A methionine on one of the target's helices, with a tyrosine one turn away and leucines on the other side, marked the center of this binding site. Acidic side chains lined one edge of that greasy patch, and a strand ran along another. The target was a region of a bacterial DNA polymerase beta domain protein, and the binder was a helical miniprotein of 68 residues. All structures and effects on binding described here came from computation, and none was measured in an experiment.

Target sequence: MTPSIESDPILRAFLERIASVRPLIKRIVLFGSRARGTHRSDSDYDVLLVVSRKDDALLDVLYDAVMDVLLEHGRLVSLKVFPEREFSRLQSLRSPFMEHVNREGVLIG

Starting binder: QPRPLTRSEYAERLKGDPRFIRLFKRFRGDERIIDLMFKVIFELIDSEAVEDVDELVDYLEREFNRFA

In silico complex, binder last:
Amino acid sequence: MTPSIESDPILRAFLERIASVRPLIKRIVLFGSRARGTHRSDSDYDVLLVVSRKDDALLDVLYDAVMDVLLEHGRLVSLKVFPEREFSRLQSLRSPFMEHVNREGVLIG
Amino acid sequence: QPRPLTRSEYAERLKGDPRFIRLFKRFRGDERIIDLMFKVIFELIDSEAVEDVDELVDYLEREFNRFA
Repeated sequence: MTPSIESDPILRAFLERIASVRPLIKRIVLFGSRARGTHRSDSDYDVLLVVSRKDDALLDVLYDAVMDVLLEHGRLVSLKVFPEREFSRLQSLRSPFMEHVNREGVLIG
Repeated sequence: QPRPLTRSEYAERLKGDPRFIRLFKRFRGDERIIDLMFKVIFELIDSEAVEDVDELVDYLEREFNRFA
């Protein structure tokens, strides 16, 4: 993880607020313009989460964190949440989305 | 006359307002709508176009219940 991504206050705030469910999260990947370095200062943060199960309790914590970061920092962390089985299937099919994530994604947790 | 609430004070009160939480939860997977909703929130707060959280949430409900 690059120093600029590692020190990004928005990503740090988001990661802190999901700490309680971190054991249920297999991967956290930044992708999109912020991972490519082509973003504007007001660009969203595109974050992919690979999770054990996609249930309402987990989603509540994740989206409460999204809400909190929006309220505190004015920036949207845009989530793509996949159960591990679905993520593995998309990787094995080499979907266009997964090719972008694999090429440009930065593992941040 | 009481001073305007700060952005931080609005944030705390929104997080405790069940009407706002319900509205956010309804649209949380739609980044276009969430982005618009929060731009509106911050614009209303920063311009002091609303006086309190109740007025802010009333406006949000009227504006965003149309996105069914």

At the start, the binder's Phe20, Ile21 and Phe24 lay against that methionine, the target's Met67, while its Phe38 and Phe42 met the target's Leu71. The binder's Lys15 paired with the target's Asp68, and its Lys25 and Arg28 with Asp60. Each step made one mutation in the best design so far and was judged against that design.

## Step 1: Arg28 to Lys

Changing Arg28 to Lys, in the binder's second helix, was computed to be strongly unfavorable. The arginine had formed a salt bridge with the target's Asp60 while lying against Leu59 and Tyr63. Lysine kept the bridge and the tyrosine contact but lost the leucine. Positive charge alone was apparently insufficient, perhaps because arginine's longer reach and flat guanidinium group cover more of this surface.

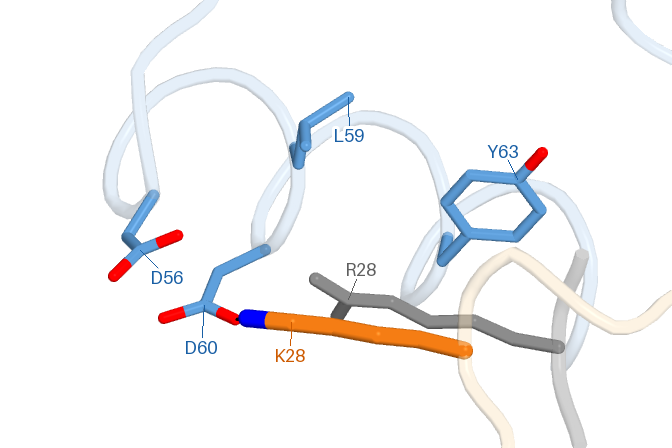
Arg28 to Lys near the target's Asp56, Leu59, Asp60 and Tyr63, with the old side chain gray, the new one orange and target residues blue. Each close-up shows one of several predicted models, with close polar atoms joined by dashes; only those that persist from model to model count as bonds in the text.

## Step 2: Ile34 to Leu

In the third helix, Ile34 to Leu was predicted to be unfavorable. Isoleucine had only grazed the target's Leu70 and Leu76, whereas leucine settled against Leu76. A firmer hydrophobic contact therefore brought no benefit. Leucine branches farther from the backbone, and that bulk may have been awkward to accommodate here.

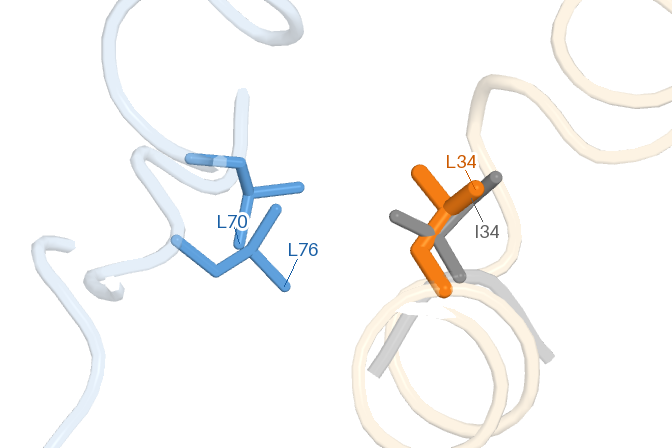
Ile34 to Leu beside the target's Leu70 and Leu76.

## Step 3: Arg32 to Glu

The calculation found Arg32 to Glu favorable, and the variant became the best design so far. Neither side chain at this third-helix position made a lasting contact with the target. Elsewhere, the binder's Ala11 gained the target's Met67, and its Arg28 left Tyr63. These contacts did not explain the gain, though reversing a charge could have acted indirectly on the binder's shape or placement.

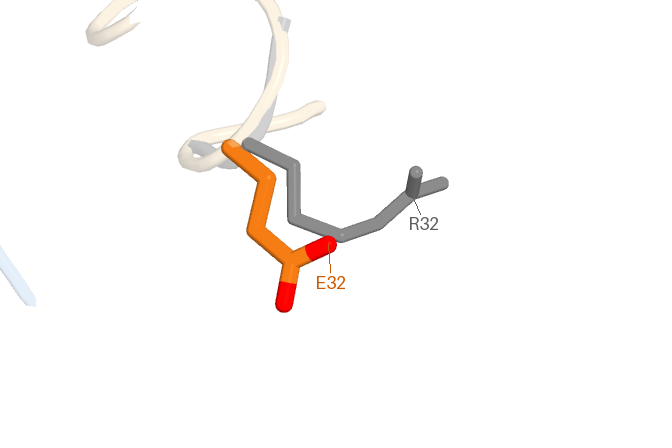
Arg32 to Glu, with the old binder laid onto the new pose and no target residue close enough to draw.

## Step 4: Lys25 to Arg

Lys25 to Arg, in the second helix, came out as strongly unfavorable in the model. By now the lysine had no persistent partner, and arginine formed salt bridges with the target's Asp60 and Asp64. However, the binder shifted: its Arg7 lost the target's Leu71, its Ala11 and Leu14 moved from Met67 to Leu71, and its Lys15 approached the like-charged Arg17. The rearrangement may have cost more than the new bridges supplied.

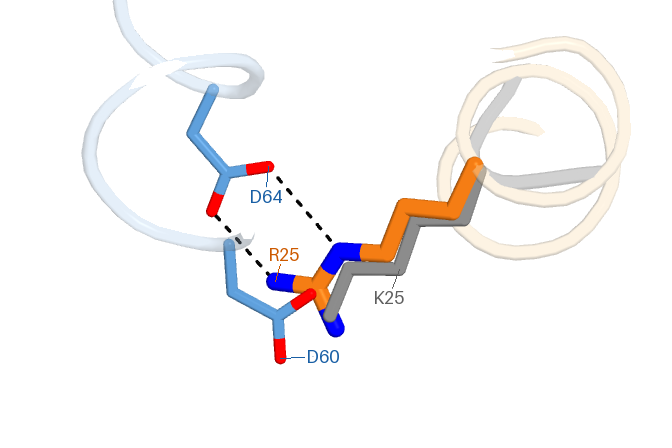
Lys25 to Arg near the target's Asp60 and Asp64, with the old binder laid onto the new pose.

## Step 5: Lys15 to Leu

A strongly unfavorable result was computed for Lys15 to Leu, in the first helix. Lysine had rested against the target's Asp64 and formed a salt bridge with Asp68. The variant could not be placed on the target with confidence, so its contacts were unknown. A plausible reading was that this acidic edge needed a positive partner, which leucine could not provide.

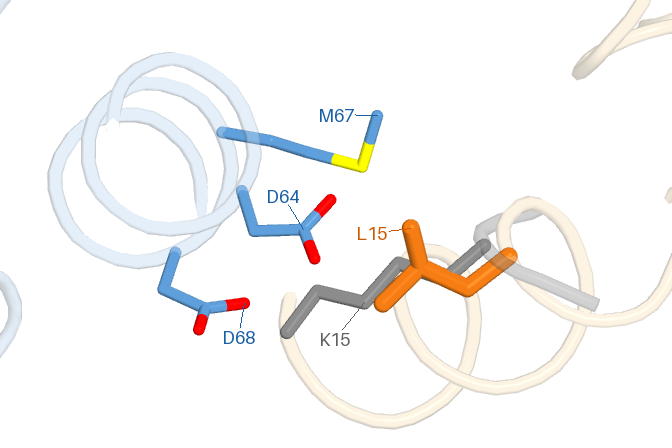
Lys15 to Leu near the target's Asp64, Met67 and Asp68, with the variant laid onto the earlier design's pose.

## Step 6: Glu31 to Ser

Shortening Glu31 to Ser, in the third helix, was computed to be highly unfavorable. In the best design so far, glutamate formed a salt bridge with the target's Lys54, leaned on Lys80 and hydrogen-bonded to the backbone of Val81. Serine merely brushed Tyr63, Leu79 and Lys80, and the binder's first helix also lost some hydrophobic contacts. Serine probably lacked both the reach and the charge to hold the target's strand.

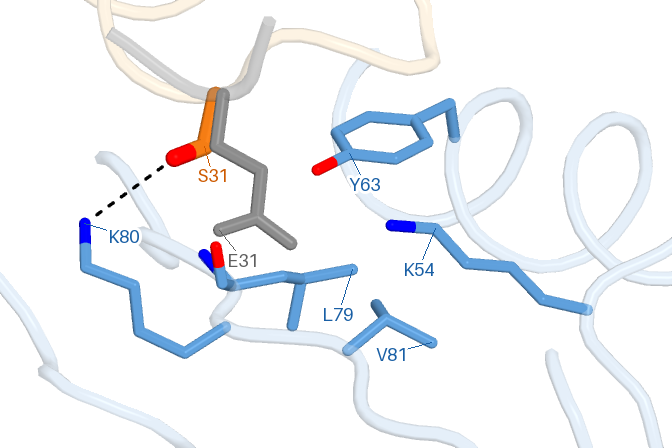
Glu31 to Ser among the target's Lys54, Tyr63, Leu79, Lys80 and Val81.

## Step 7: Leu14 to Ala

For Leu14 to Ala, in the first helix, the prediction was unfavorable. Leucine had nestled against the target's Met67, which alanine could hardly reach, and the binder's Arg28 also lost its packing against Asp56. Trimming the side chain likely left part of the methionine's nonpolar surface uncovered.

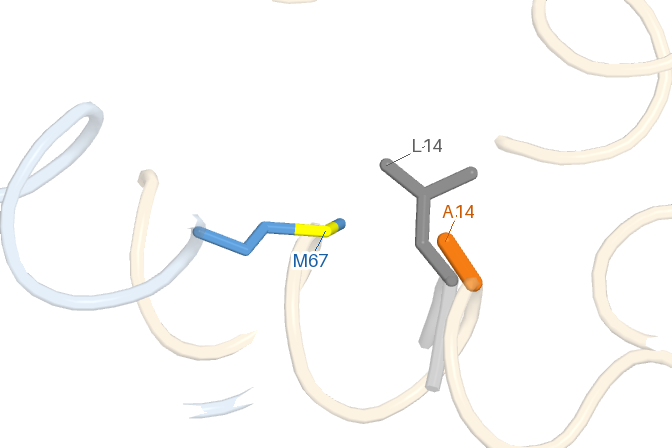
Leu14 to Ala next to the target's Met67.

## Step 8: Arg7 to Lys

Arg7 to Lys, also in the first helix, was computed to be favorable and was carried forward alongside Glu32. Both side chains lay against the target's Leu71, while the binder's Lys15 gained a contact with Met67 and its Ala11 lost one. Lysine's slimmer end may have suited a leucine neighbor better, but the contacts offered no clear explanation.

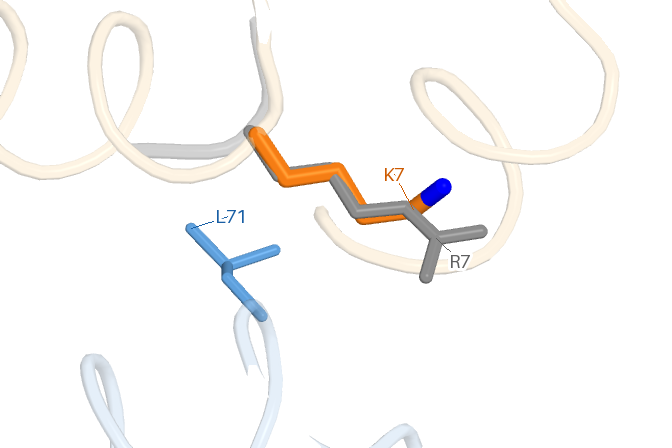
Arg7 to Lys beside the target's Leu71.

## Step 9: Glu31 to His

The model rated Glu31 to His as strongly unfavorable. Histidine gave up glutamate's links to the target's Lys54, Lys80 and Val81, and only skimmed Asp44, Leu76 and Ser78. The binder moved as well, pulling its Lys7 off the target's Leu71 and its Leu14 off Met67. As with serine, losing the carboxylate seemed to remove an anchor that helped position distant parts of the binder.

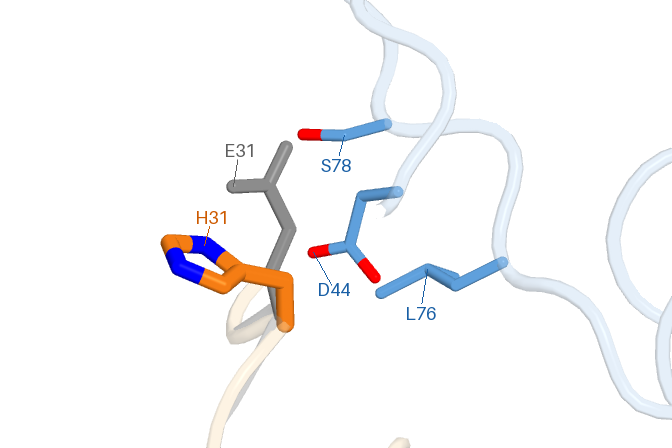
Glu31 to His near the target's Asp44, Leu76 and Ser78, with the old binder laid onto the new pose.

## Step 10: Lys25 to Arg

Made in a binder that now carried Lys7, Lys25 to Arg was computed to be neutral and was not kept. Where lysine had no stable contact, arginine paired with the target's Asp60. Meanwhile, the binder's Arg28 lost its own bridge to Asp60, and its Glu31 lost the bridge to Lys54. In both attempts, then, new pairing at position 25 came with losses elsewhere, and the net cost appeared to depend on the surrounding design and its pose.

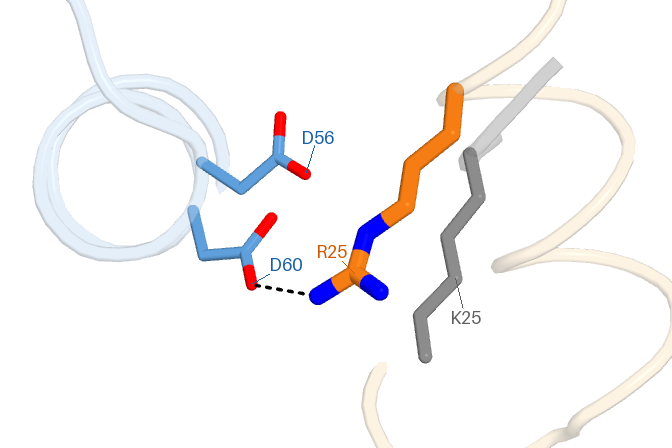
Lys25 to Arg near the target's Asp56 and Asp60.

## Step 11: Ile34 to Ala

Reducing Ile34 to Ala gave a favorable computed result, and this variant became the best design so far. Isoleucine had by now been resting against the target's Tyr63, and alanine kept that contact. The binder's Ala11 gained Leu71 and its Lys25 paired with Asp60, although its Lys15 left Met67, its Arg28 lost packing against Asp56 and its Glu12 neared the like-charged Asp68. Taken with the leucine result, this suggested that a small side chain let the helix sit more comfortably.

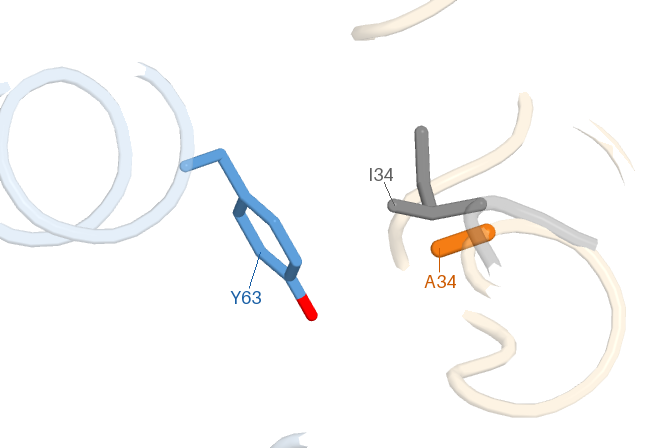
Ile34 to Ala beside the target's Tyr63.

## Step 12: Phe42 to Leu

Phe42 to Leu, farther along the third helix, was predicted to make little difference, so phenylalanine stayed. Leucine touched the target's Leu70 and Gly74 just as the ring had. This end of the patch seemed to need hydrophobic cover without requiring an aromatic group.

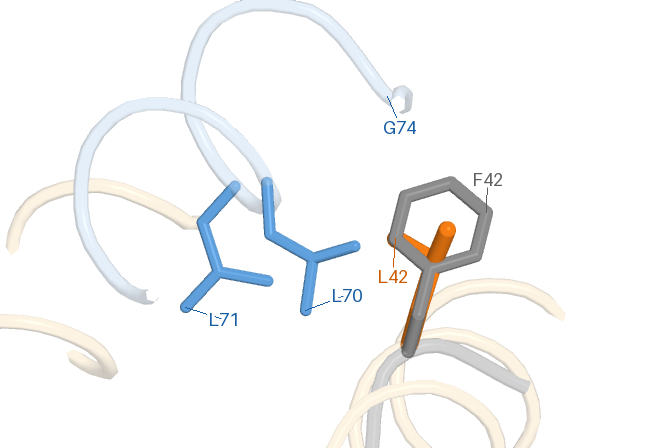
Phe42 to Leu near the target's Leu70, Leu71 and Gly74.

## Step 13: Asp35 to Asn

Asp35 to Asn, in the third helix, was computed to be unfavorable. Both residues lay against the target's Leu76 and Ser78 and hydrogen-bonded to the serine, so the contacts did not account for the difference. A charged carboxylate may simply have been a better hydrogen-bond acceptor than a neutral amide of similar size.

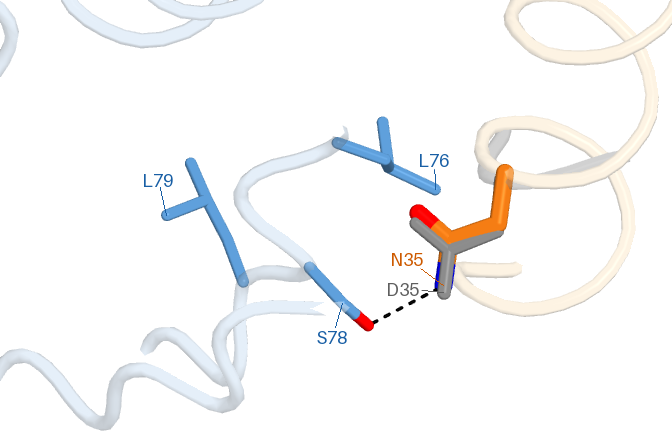
Asp35 to Asn near the target's Leu76, Ser78 and Leu79.

## Step 14: Ala11 to Tyr

Enlarging Ala11 to Tyr, in the first helix, proved strongly unfavorable in the calculation. Alanine had touched only the target's Leu71. Tyrosine spread across Met67, Asp68 and Leu71, hydrogen-bonding to Asp68 and the backbone of Asp64. Yet the binder's Lys7 lost Leu71, its Leu14 lost Met67 and its Lys15 lost the salt bridge with Asp68. The ring seemed to have won its contacts by displacing its neighbors.

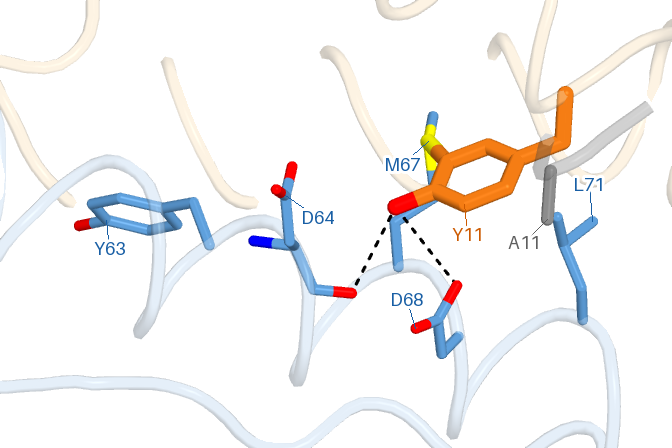
Ala11 to Tyr among the target's Tyr63, Asp64, Met67, Asp68 and Leu71.

## Step 15: Phe38 to Met

The computed effect of Phe38 to Met was roughly neutral, and the mutation was not adopted. From the third helix, phenylalanine had reached the target's Tyr63, Val66, Met67, Leu70 and Leu76, at the heart of the patch. Methionine retained all but Leu70. Its flexible, nonpolar chain could presumably fill much the same space.

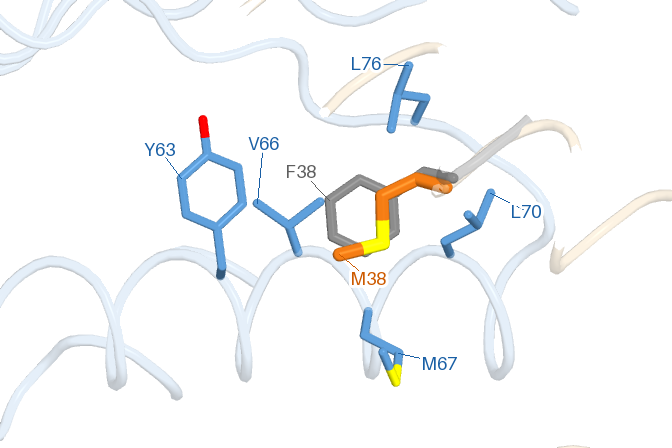
Phe38 to Met among the target's Tyr63, Val66, Met67, Leu70 and Leu76.

## Step 16: Lys39 to Arg

Lys39 to Arg was predicted to be neither favorable nor unfavorable, and lysine remained. Either residue at this third-helix position formed a salt bridge with the target's Asp44 and lay against Leu76. Unlike position 28, this one appeared content with either long, positive side chain.

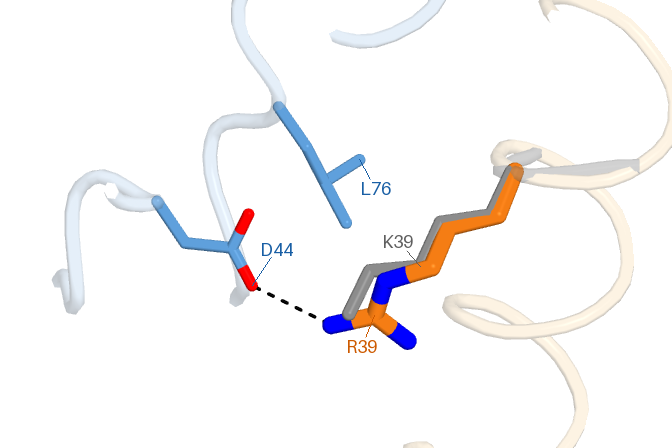
Lys39 to Arg near the target's Asp44 and Leu76.

## Step 17: Glu31 to Ile

Replacing the glutamate by mutating Glu31 to Ile was computed to be unfavorable. Isoleucine preserved the packing against the target's Lys80 but could form neither the salt bridge with Lys54 nor the hydrogen bond to the Val81 backbone. That remaining contact may explain why the penalty was milder than for serine or histidine, although those were made in earlier designs.

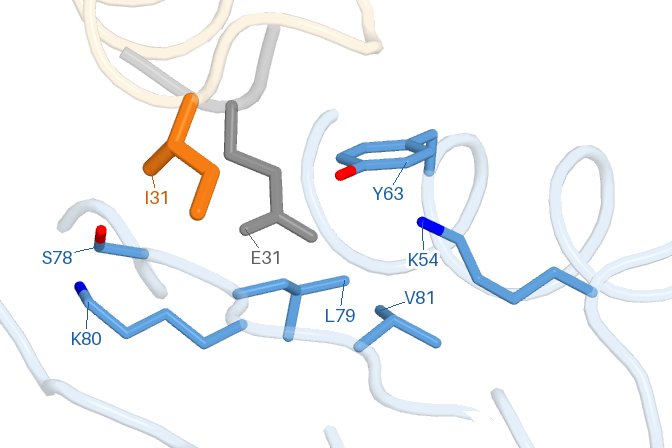
Glu31 to Ile near the target's Lys54, Lys80 and Val81.

## Step 18: Asp35 to Glu

Lengthening Asp35 to Glu was strongly unfavorable by computation. Glutamate kept aspartate's contacts with the target's Leu76 and Ser78 and added a hydrogen bond to the backbone of Leu79. Across the interface, the binder's Lys15 and Arg28 gained packing, but its Ala11 lost Leu71 and its Leu14 lost Met67. The extra length may have nudged the binder out of place. Together with the asparagine result, this suggested that both charge and length mattered here.

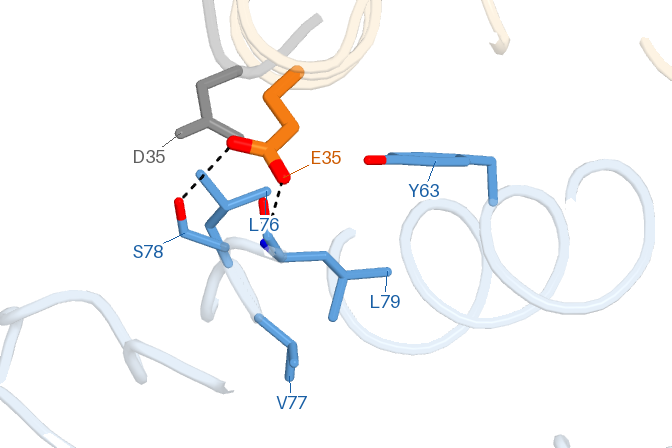
Asp35 to Glu near the target's Leu76, Ser78 and Leu79.

## The final design and the target's preferences

The best design overall came from step 11 and combined Arg7 to Lys, Arg32 to Glu and Ile34 to Ala. Its interface was modelled with confidence, and it was computed to be much more favorable than the starting binder.

Final binder: QPRPLTKSEYAERLKGDPRFIRLFKRFRGDEEIADLMFKVIFELIDSEAVEDVDELVDYLEREFNRFA

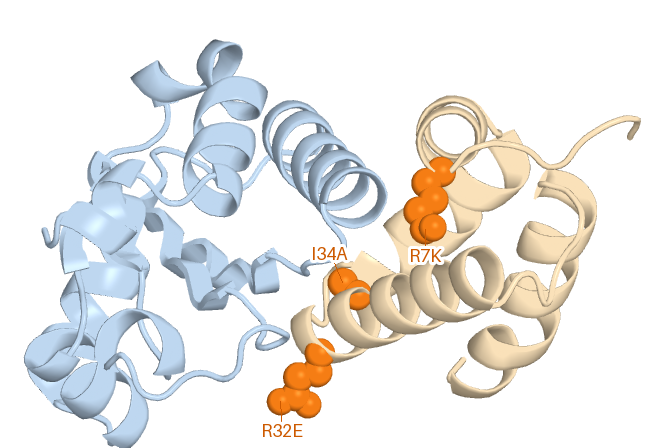
The whole final complex, with the target pale blue, the binder pale orange and side chains that differ from the start as orange spheres.

The predictions favored hydrophobic cover over the target's Tyr63, Met67, Leu70, Leu71 and Leu76. The binder's Leu14, Phe38 and Phe42 supplied much of it, helped by Phe20 and Phe24, which were never varied. Methionine could stand in at position 38 and leucine at 42, while positions 11 and 34 did best with alanine.

Around that core, the predictions favored closely matched charges: the binder's Lys15 facing the target's Asp68, its Arg28 facing Asp56 and Asp60, and lysine or arginine at 39 facing Asp44. Along the target's strand, they favored the binder's Glu31 for Lys54 and the Val81 backbone, and its short, charged Asp35 for Ser78. Lysine at 7 and glutamate at 32 were also preferred, for less evident reasons.

The changes to avoid, by these predictions, were removing the charge at binder positions 15, 31 or 35, shortening 14 or 28, lengthening 35, and placing bulk at 11 or 34. Arginine at 25 was at best neutral. Above all, the predictions favored keeping the existing contacts intact over adding a salt bridge or hydrogen bond that disturbed them.